# Editing a minibinder against adenylate kinase

The target is adenylate kinase from the Patescibacteria group: MKAVIFGPQGCGKGTQGELLADRFDVPLVGAGDLFRAEIARGTQLGKLAEESVSNGKLAPDELVNGIMSRQLKTLDLSHGFILDGYPRDVDQAVFLQRILPLNVAVCIKISDATAVKRLLSRRQCPACKTVYSLTDAPPMKPGRCSLCGTKLVKRTDDTDNTIRERLATYHFMTEPLTRYYRERGILLMLNGEQPIPYVFDDLIKKLAKLGFVA

The starting design is a 91-residue minibinder: MPKGLSRRERRRLERIDRRLQEMRDLMMARTMEKYDSGELSKDEARDGLLDTKDFFADTFRLYGLEPPPGPDPGPDSPDQRRWYREYKRRQ

In silico complex, binder last:
Amino acid sequence: MKAVIFGPQGCGKGTQGELLADRFDVPLVGAGDLFRAEIARGTQLGKLAEESVSNGKLAPDELVNGIMSRQLKTLDLSHGFILDGYPRDVDQAVFLQRILPLNVAVCIKISDATAVKRLLSRRQCPACKTVYSLTDAPPMKPGRCSLCGTKLVKRTDDTDNTIRERLATYHFMTEPLTRYYRERGILLMLNGEQPIPYVFDDLIKKLAKLGFVA
Amino acid sequence: MPKGLSRRERRRLERIDRRLQEMRDLMMARTMEKYDSGELSKDEARDGLLDTKDFFADTFRLYGLEPPPGPDPGPDSPDQRRWYREYKRRQ
Repeated sequence: MKAVIFGPQGCGKGTQGELLADRFDVPLVGAGDLFRAEIARGTQLGKLAEESVSNGKLAPDELVNGIMSRQLKTLDLSHGFILDGYPRDVDQAVFLQRILPLNVAVCIKISDATAVKRLLSRRQCPACKTVYSLTDAPPMKPGRCSLCGTKLVKRTDDTDNTIRERLATYHFMTEPLTRYYRERGILLMLNGEQPIPYVFDDLIKKLAKLGFVA
Repeated sequence: MPKGLSRRERRRLERIDRRLQEMRDLMMARTMEKYDSGELSKDEARDGLLDTKDFFADTFRLYGLEPPPGPDPGPDSPDQRRWYREYKRRQ
């Protein structure tokens, strides 16, 4: 299984990606981790990448593709993998398909209303980074991390305006991946409105119909 | 430029080629600026120029493009120094 998982912020792709990676015993490869690995090299390339992320601007596709290609070569992906956070647009997907062909693309779909609700309800432990949902996965004690007791915080970028801007960016840049992968016959659509275990069961069932069995 | 491309594909690759050249030039110029200011040693600047050359040569080739020739790597090489003077003049 050589997969990407994508969807709008708040869709649950991180959780589903982890569950899928564990079930199939394949690496979950995060684009953010690969970018941080290039930045950690201390090269001019890493500094350029860091400037792009820090300024809130998207790095040019050619820079992203070059960095991803370099970093992916450092990994043993021959037995399968799940990509998260790359590709993020069609130009990146076309490039990726030439250098590391995917055989399944998983899209988790939610409405904008659901995304806004989930992200506004999101709280995070600043110490251990554990994420909670005030509505769907609350901590055992209000306002406190269930693992370490630290006071939970709302992310500074989980405001209504910022969330809606990210959703608009997703719809413009990333959502067109659904047409691209559908035309290639490898798209799997999931209803992300369901509880986590139901989304995962649906994912496993649909993968089995395509011949992917753990 | 690869053969057998549609007009649309050719124009897209020409834009990619231009953007890759601009990024490569910017990174080489930043390395030279830091070398001239003393922020980078000669060895650090040389390593940076080589990494830039290698990264972009690979990236051009991944797009099916031929990397355009660049100056001999080396912060004190005559080729690199001439390239940097010309780059600054055009800014």

The site on the target is mostly helical. It mixes nonpolar side chains, such as Leu45, Leu48, Leu63 and Phe95, with charged ones, including Glu51, Glu62, Arg70, Lys73, Asp91 and Arg98. The binder meets it with two helices.

All structures and binding effects here are computed rather than measured. Each variant makes one edit to the baseline, the best binder design so far, and is compared with it.

## 1. p.Leu62Gln

If p.Leu62Gln were made, would binding suffer?

Prediction: No, binding is expected to hold steady.

On the binder's second helix, Leu62 rests against target Phe95 and makes a backbone hydrogen bond to Arg98. Glutamine preserves both and also reaches target Ile99, so a polar side chain appears acceptable here. The baseline keeps leucine.

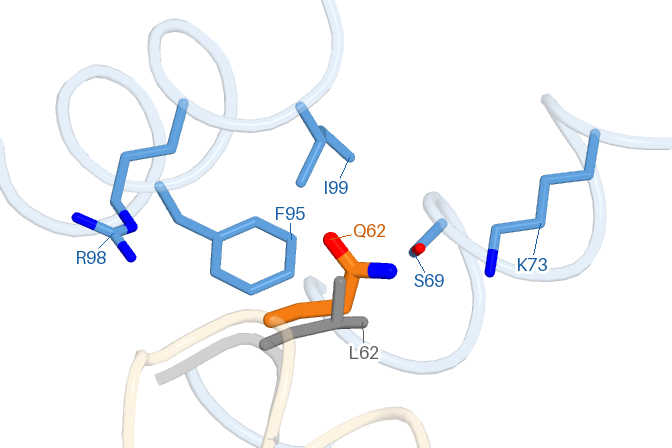
The p.Leu62Gln edit, with the old side chain in gray, the new one in orange, and target residues including Phe95, Arg98 and Ile99 in blue. Dashes in these pictures mark polar contacts in a single prediction; the text follows the consensus of the predictions, so the two can differ.

## 2. p.Phe55Gln

How does p.Phe55Gln affect recognition of the target?

Prediction: Modelled recognition suffers badly.

Phe55, on the binder's second helix, nestles among target Leu45, Leu63, Gly66, Ile67 and Arg70. Glutamine instead hydrogen-bonds to the target backbone at Gln44 and Leu45, and neighbouring contacts shift. Those bonds apparently cannot replace a ring filling a largely nonpolar pocket. Phe55 stays.

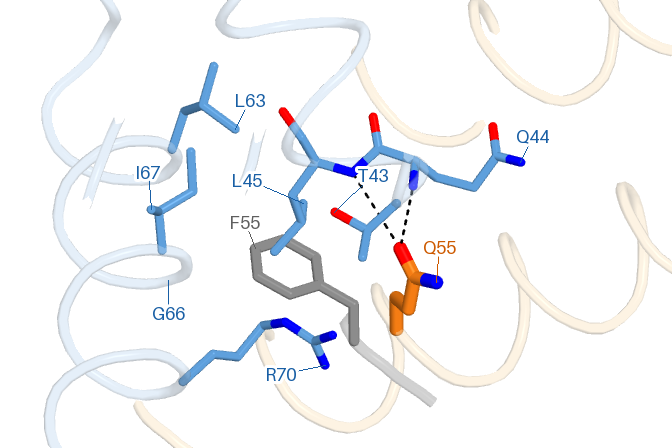
The p.Phe55Gln edit beside target Gln44, Leu45, Leu63 and Ile67.

## 3. p.Arg19Met

Is p.Arg19Met likely to hurt the interaction?

Prediction: Yes, it is expected to hurt severely.

From the binder's first helix, Arg19 lies against target Glu62 and forms a salt bridge with it. With methionine, the binder has no reliable placement. Losing the charge pair is a plausible cause, and the edit is dropped.

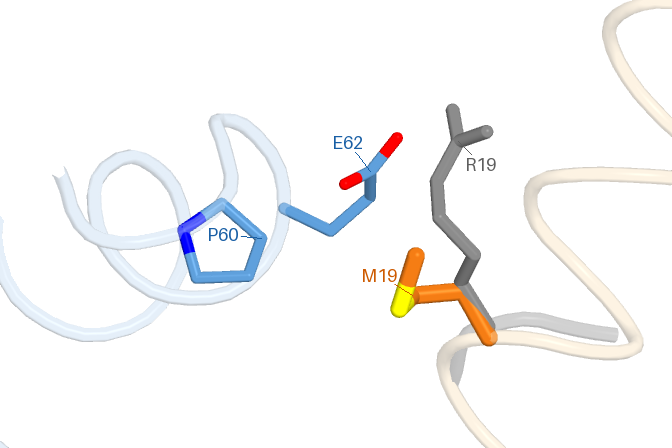
The p.Arg19Met edit with target Pro60 and Glu62.

## 4. p.Tyr63Ile

For binding, is p.Tyr63Ile one to keep or toss?

Prediction: Toss; computed binding worsens sharply.

Tyr63, on the binder's second helix, touches target Glu62 and Phe95 and hydrogen-bonds to Asn65. The variant's bound structure is uncertain, but isoleucine lacks both the ring and the hydroxyl, and either loss could matter.

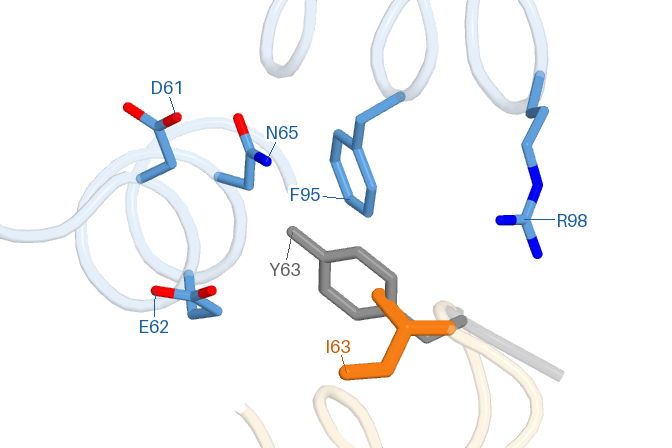
The p.Tyr63Ile edit near target Glu62, Asn65 and Phe95.

## 5. p.Thr59Asn

Would p.Thr59Asn tighten or loosen the grip on the target?

Prediction: The modelled grip loosens greatly.

Thr59, on the binder's second helix, only grazes target Glu62 and Gly66, yet asparagine yields no dependable complex. Such light contacts do not explain the loss, though space beside the target helix may be tight. Threonine remains.

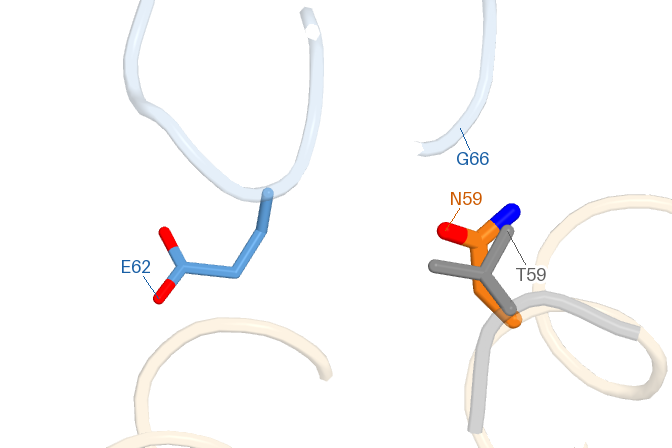
The p.Thr59Asn edit with target Glu62 and Gly66.

## 6. p.Phe55Val

Would binding suffer with p.Phe55Val?

Prediction: Yes, predicted binding suffers heavily.

Valine keeps binder position 55 nonpolar, but no convincing bound arrangement emerges. It is probably too short to span target Leu45, Leu63 and Ile67 as phenylalanine does. The baseline is unchanged.

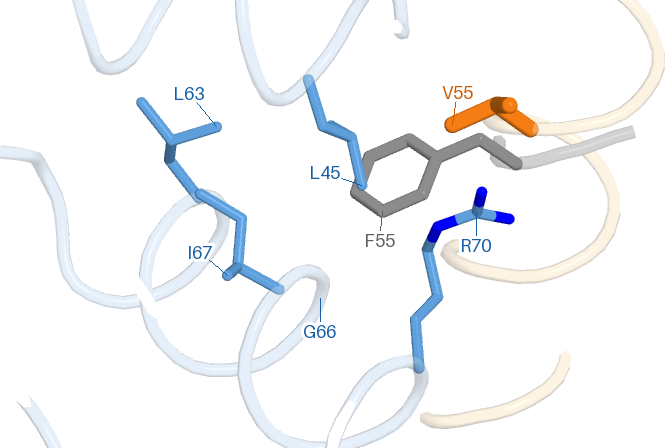
The p.Phe55Val edit among target Leu45, Leu63, Gly66, Ile67 and Arg70.

## 7. p.Ile16Leu

What does p.Ile16Leu do to recognition?

Prediction: Recognition is expected to fall steeply.

Ile16, on the binder's first helix, leans on target Glu62. Leucine is the same size but branches farther from the backbone, and its contacts cannot be assigned reliably. Shape may therefore matter here. Isoleucine stays.

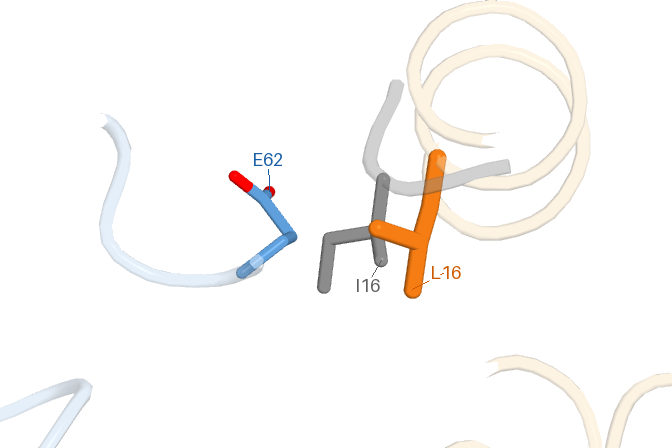
The p.Ile16Leu edit beside target Glu62.

## 8. p.Leu62Lys

Is p.Leu62Lys likely to harm the interaction?

Prediction: Yes, the computed interaction is far worse.

Binder Leu62 contacts target Phe95 and Arg98, whereas lysine leaves the docking in doubt. Since neutral glutamine is tolerated, repulsion from the target's nearby Lys73 and Arg98 is a reasonable inference. The edit is set aside.

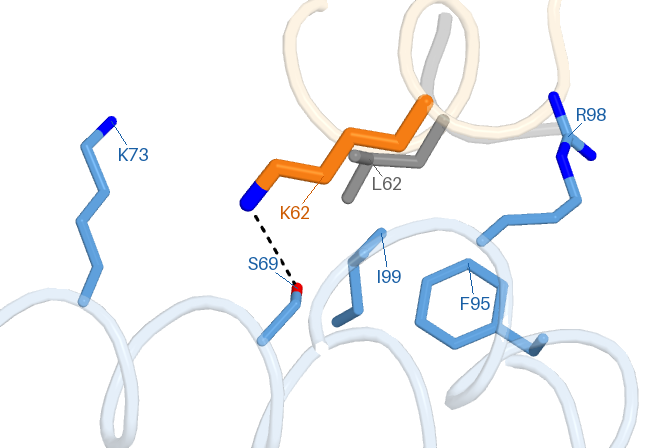
The p.Leu62Lys edit with target Lys73, Phe95 and Arg98.

## 9. p.Met23Leu

Keep or toss p.Met23Leu, binding-wise?

Prediction: Keep; predicted binding improves.

Met23, on the binder's first helix, brushes target Pro60, Glu62 and Leu63. Leucine makes similarly faint contact with target Leu48, Pro60 and Leu63, so contacts alone do not explain the gain. Its less flexible side chain may settle more readily against this surface. Leu23 joins the baseline.

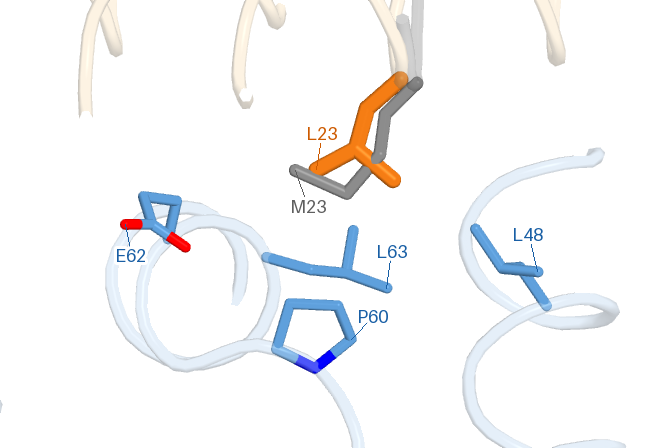
The p.Met23Leu edit near target Leu48, Pro60, Glu62 and Leu63.

## 10. p.Phe55Gln

With binder Leu23 in place, would p.Phe55Gln tighten or loosen the grip?

Prediction: It is expected to loosen it drastically.

This time glutamine gives no trustworthy complex. Leu23 apparently cannot make up for removing the ring from the target pocket around Leu45, Leu63 and Ile67. Phe55 is retained.

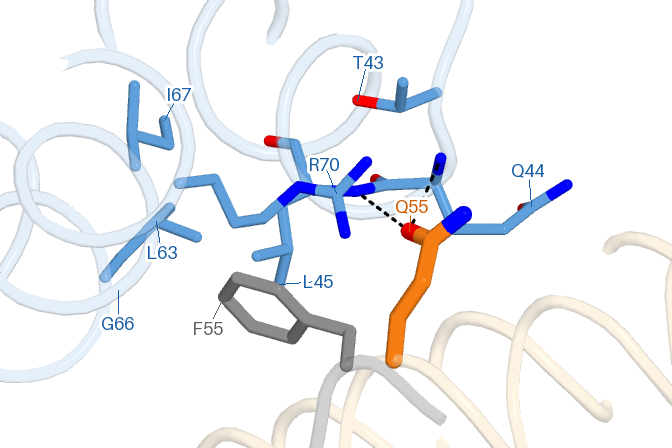
The p.Phe55Gln edit with target Leu45, Leu63, Ile67 and Arg70.

## 11. p.Met27His

If p.Met27His were made, would binding suffer?

Prediction: Yes, modelled binding weakens.

Met27, on the binder's first helix, lies across target Gln44, Leu45 and Leu48. Histidine keeps the leucines but loses Gln44, while binder Leu23 settles onto target Pro60. A polar ring probably suits these greasy leucines less well, and the baseline keeps methionine.

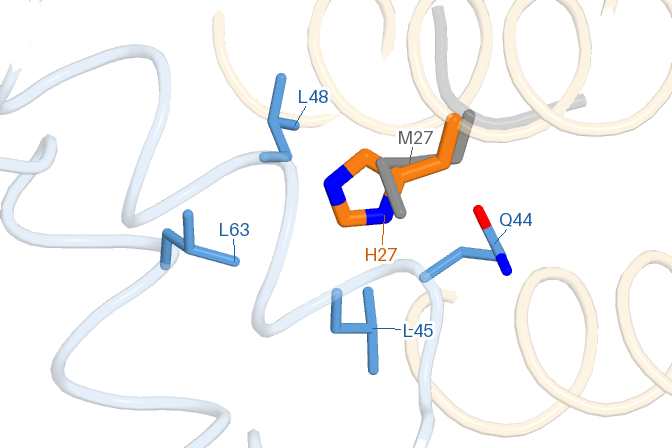
The p.Met27His edit beside target Gln44, Leu45, Leu48 and Leu63.

## 12. p.Phe55Leu

How does recognition respond to p.Phe55Leu?

Prediction: Computed recognition is much poorer.

Leucine is larger than valine, yet it too leaves the binder's placement unresolved. Together, the edits at binder position 55 suggest that the pocket between target Leu45 and Arg70 needs phenylalanine's bulk and flat shape. The baseline stands.

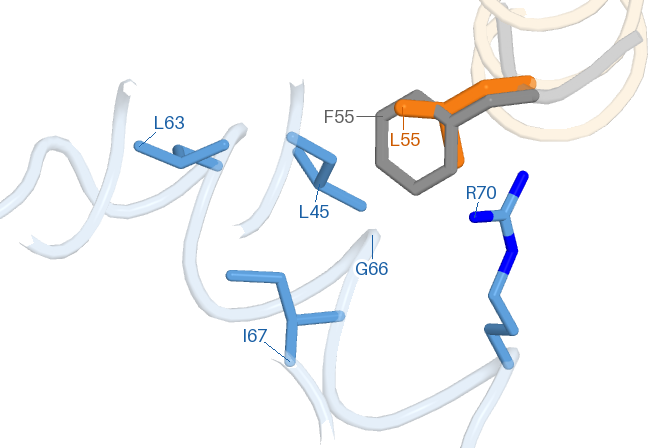
The p.Phe55Leu edit among target Leu45, Leu63, Gly66, Ile67 and Arg70.

## 13. p.Thr31Leu

Is p.Thr31Leu likely to hurt the interaction?

Prediction: No, the predicted interaction stays about the same.

Thr31, on the binder's first helix, skims target Gln44. Leucine makes fuller contact, and binder Leu23 again meets target Pro60. Extra nonpolar surface against a polar glutamine may be worth little. The edit is not carried forward.

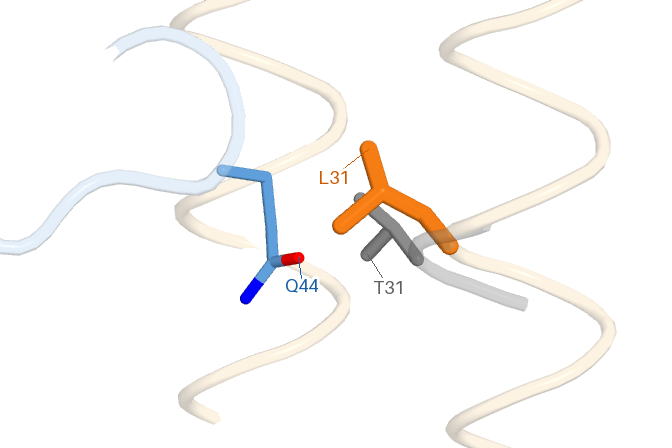
The p.Thr31Leu edit beside target Gln44.

## 14. p.Ile16Val

For binding, is p.Ile16Val one to keep or toss?

Prediction: Either; modelled binding is essentially unaffected.

Valine preserves the contact between binder position 16 and target Glu62. Like isoleucine, and unlike leucine, it branches at the beta carbon, which may be the feature that counts. The baseline retains Ile16.

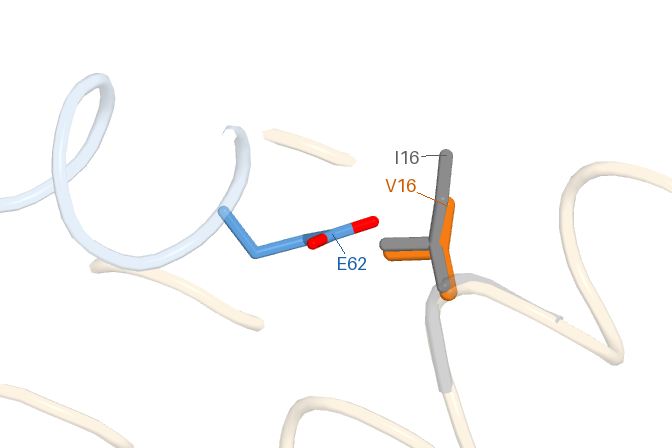
The p.Ile16Val edit with target Glu62.

## 15. p.Met27Phe

Would p.Met27Phe tighten or loosen the grip?

Prediction: The computed grip tightens.

Phenylalanine keeps methionine's contacts with target Leu45 and Leu48 and trades Gln44 for Leu63. Elsewhere, binder Leu23, Arg30 and Leu40 gain packing against target Pro60, Leu48 and Gln44, respectively. Given histidine's result, the leucine cluster seems to favor a ring that is large and nonpolar. Phe27 enters the baseline.

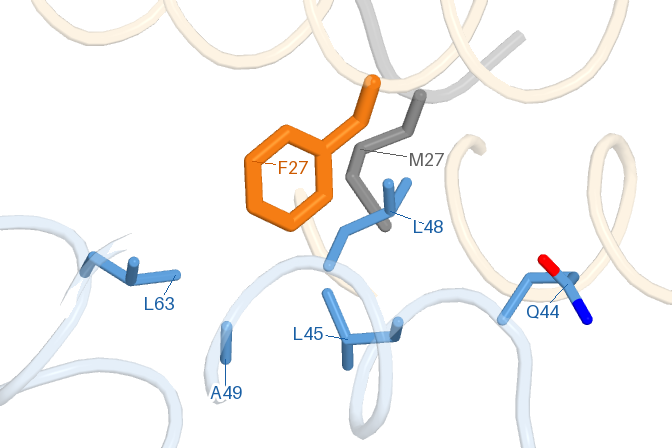
The p.Met27Phe edit near target Gln44, Leu45, Leu48 and Leu63.

## 16. p.Leu62Asp

Would binding suffer with p.Leu62Asp?

Prediction: No, binding is actually expected to improve.

Aspartate retains leucine's contact with target Phe95 and the backbone hydrogen bond to Arg98. On the target it also gains a salt bridge with Lys73, a hydrogen bond to Ser69 and packing against Ile99. Charge matching would explain why glutamine changes little, lysine hurts and aspartate helps. Asp62 joins the baseline.

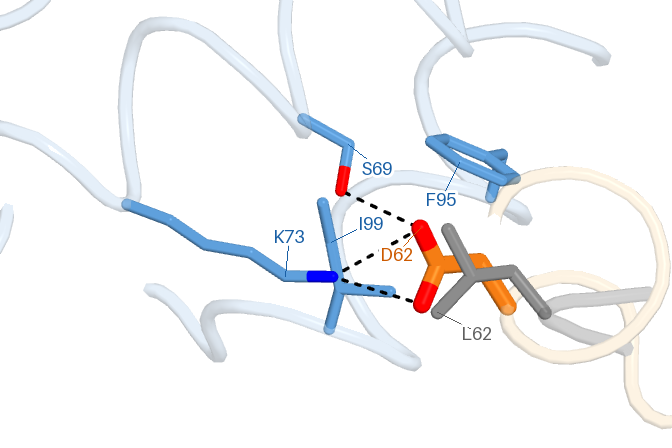
The p.Leu62Asp edit with target Ser69, Lys73, Phe95 and Ile99.

## 17. p.Arg12Asn

What effect does p.Arg12Asn have on recognition?

Prediction: Modelled recognition looks essentially the same.

Arg12, on the binder's first helix, forms a salt bridge with target Asp91 and touches Val94. Asparagine makes no lasting target contact. The bridge may contribute little, as is common for charge pairs exposed to water. Arg12 stays.

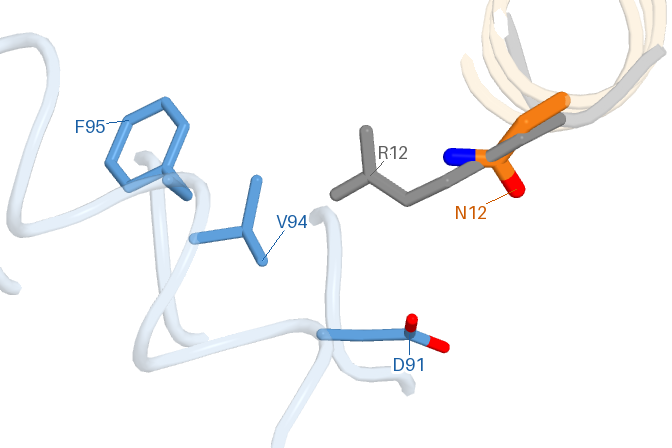
The p.Arg12Asn edit near target Asp91, Val94 and Phe95.

## What this target wants

The best design combines p.Met23Leu, p.Met27Phe and p.Leu62Asp. It is predicted to bind far better than the start, with a confidently modelled interface.

Its sequence is: MPKGLSRRERRRLERIDRRLQELRDLFMARTMEKYDSGELSKDEARDGLLDTKDFFADTFRDYGLEPPPGPDPGPDSPDQRRWYREYKRRQ

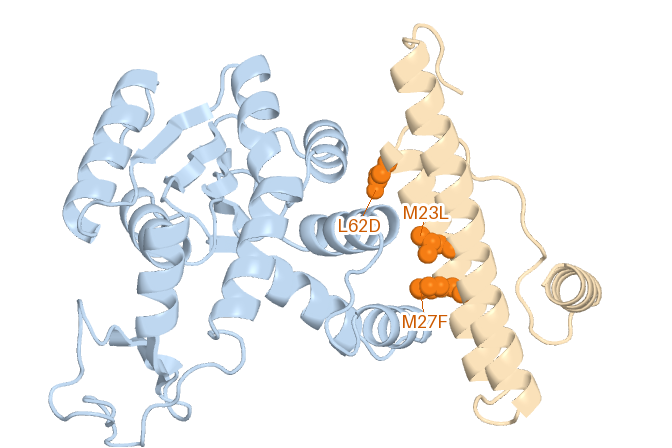
The whole final complex, with the target in pale blue, the binder in pale orange, and the edited side chains Leu23, Phe27 and Asp62 as orange spheres.

The predictions favor a nonpolar core, with binder Phe55 and Phe27 against the target's leucine cluster and Leu23 beside its Pro60. Around that core they favor matched polar partners: binder Arg19 for target Glu62, binder Asp62 for target Lys73 and Ser69, and binder Tyr63, whose ring meets target Phe95, for a hydrogen bond to Asn65. Threonine is preferred to asparagine at binder position 59, and a beta-branched side chain at 16, while positions 12 and 31 tolerate the edits tried.

On the binder, the predictions argue against shrinking Phe55 or Tyr63, neutralising Arg19, placing polar side chains at 27 or 55, and putting a positive charge at 62.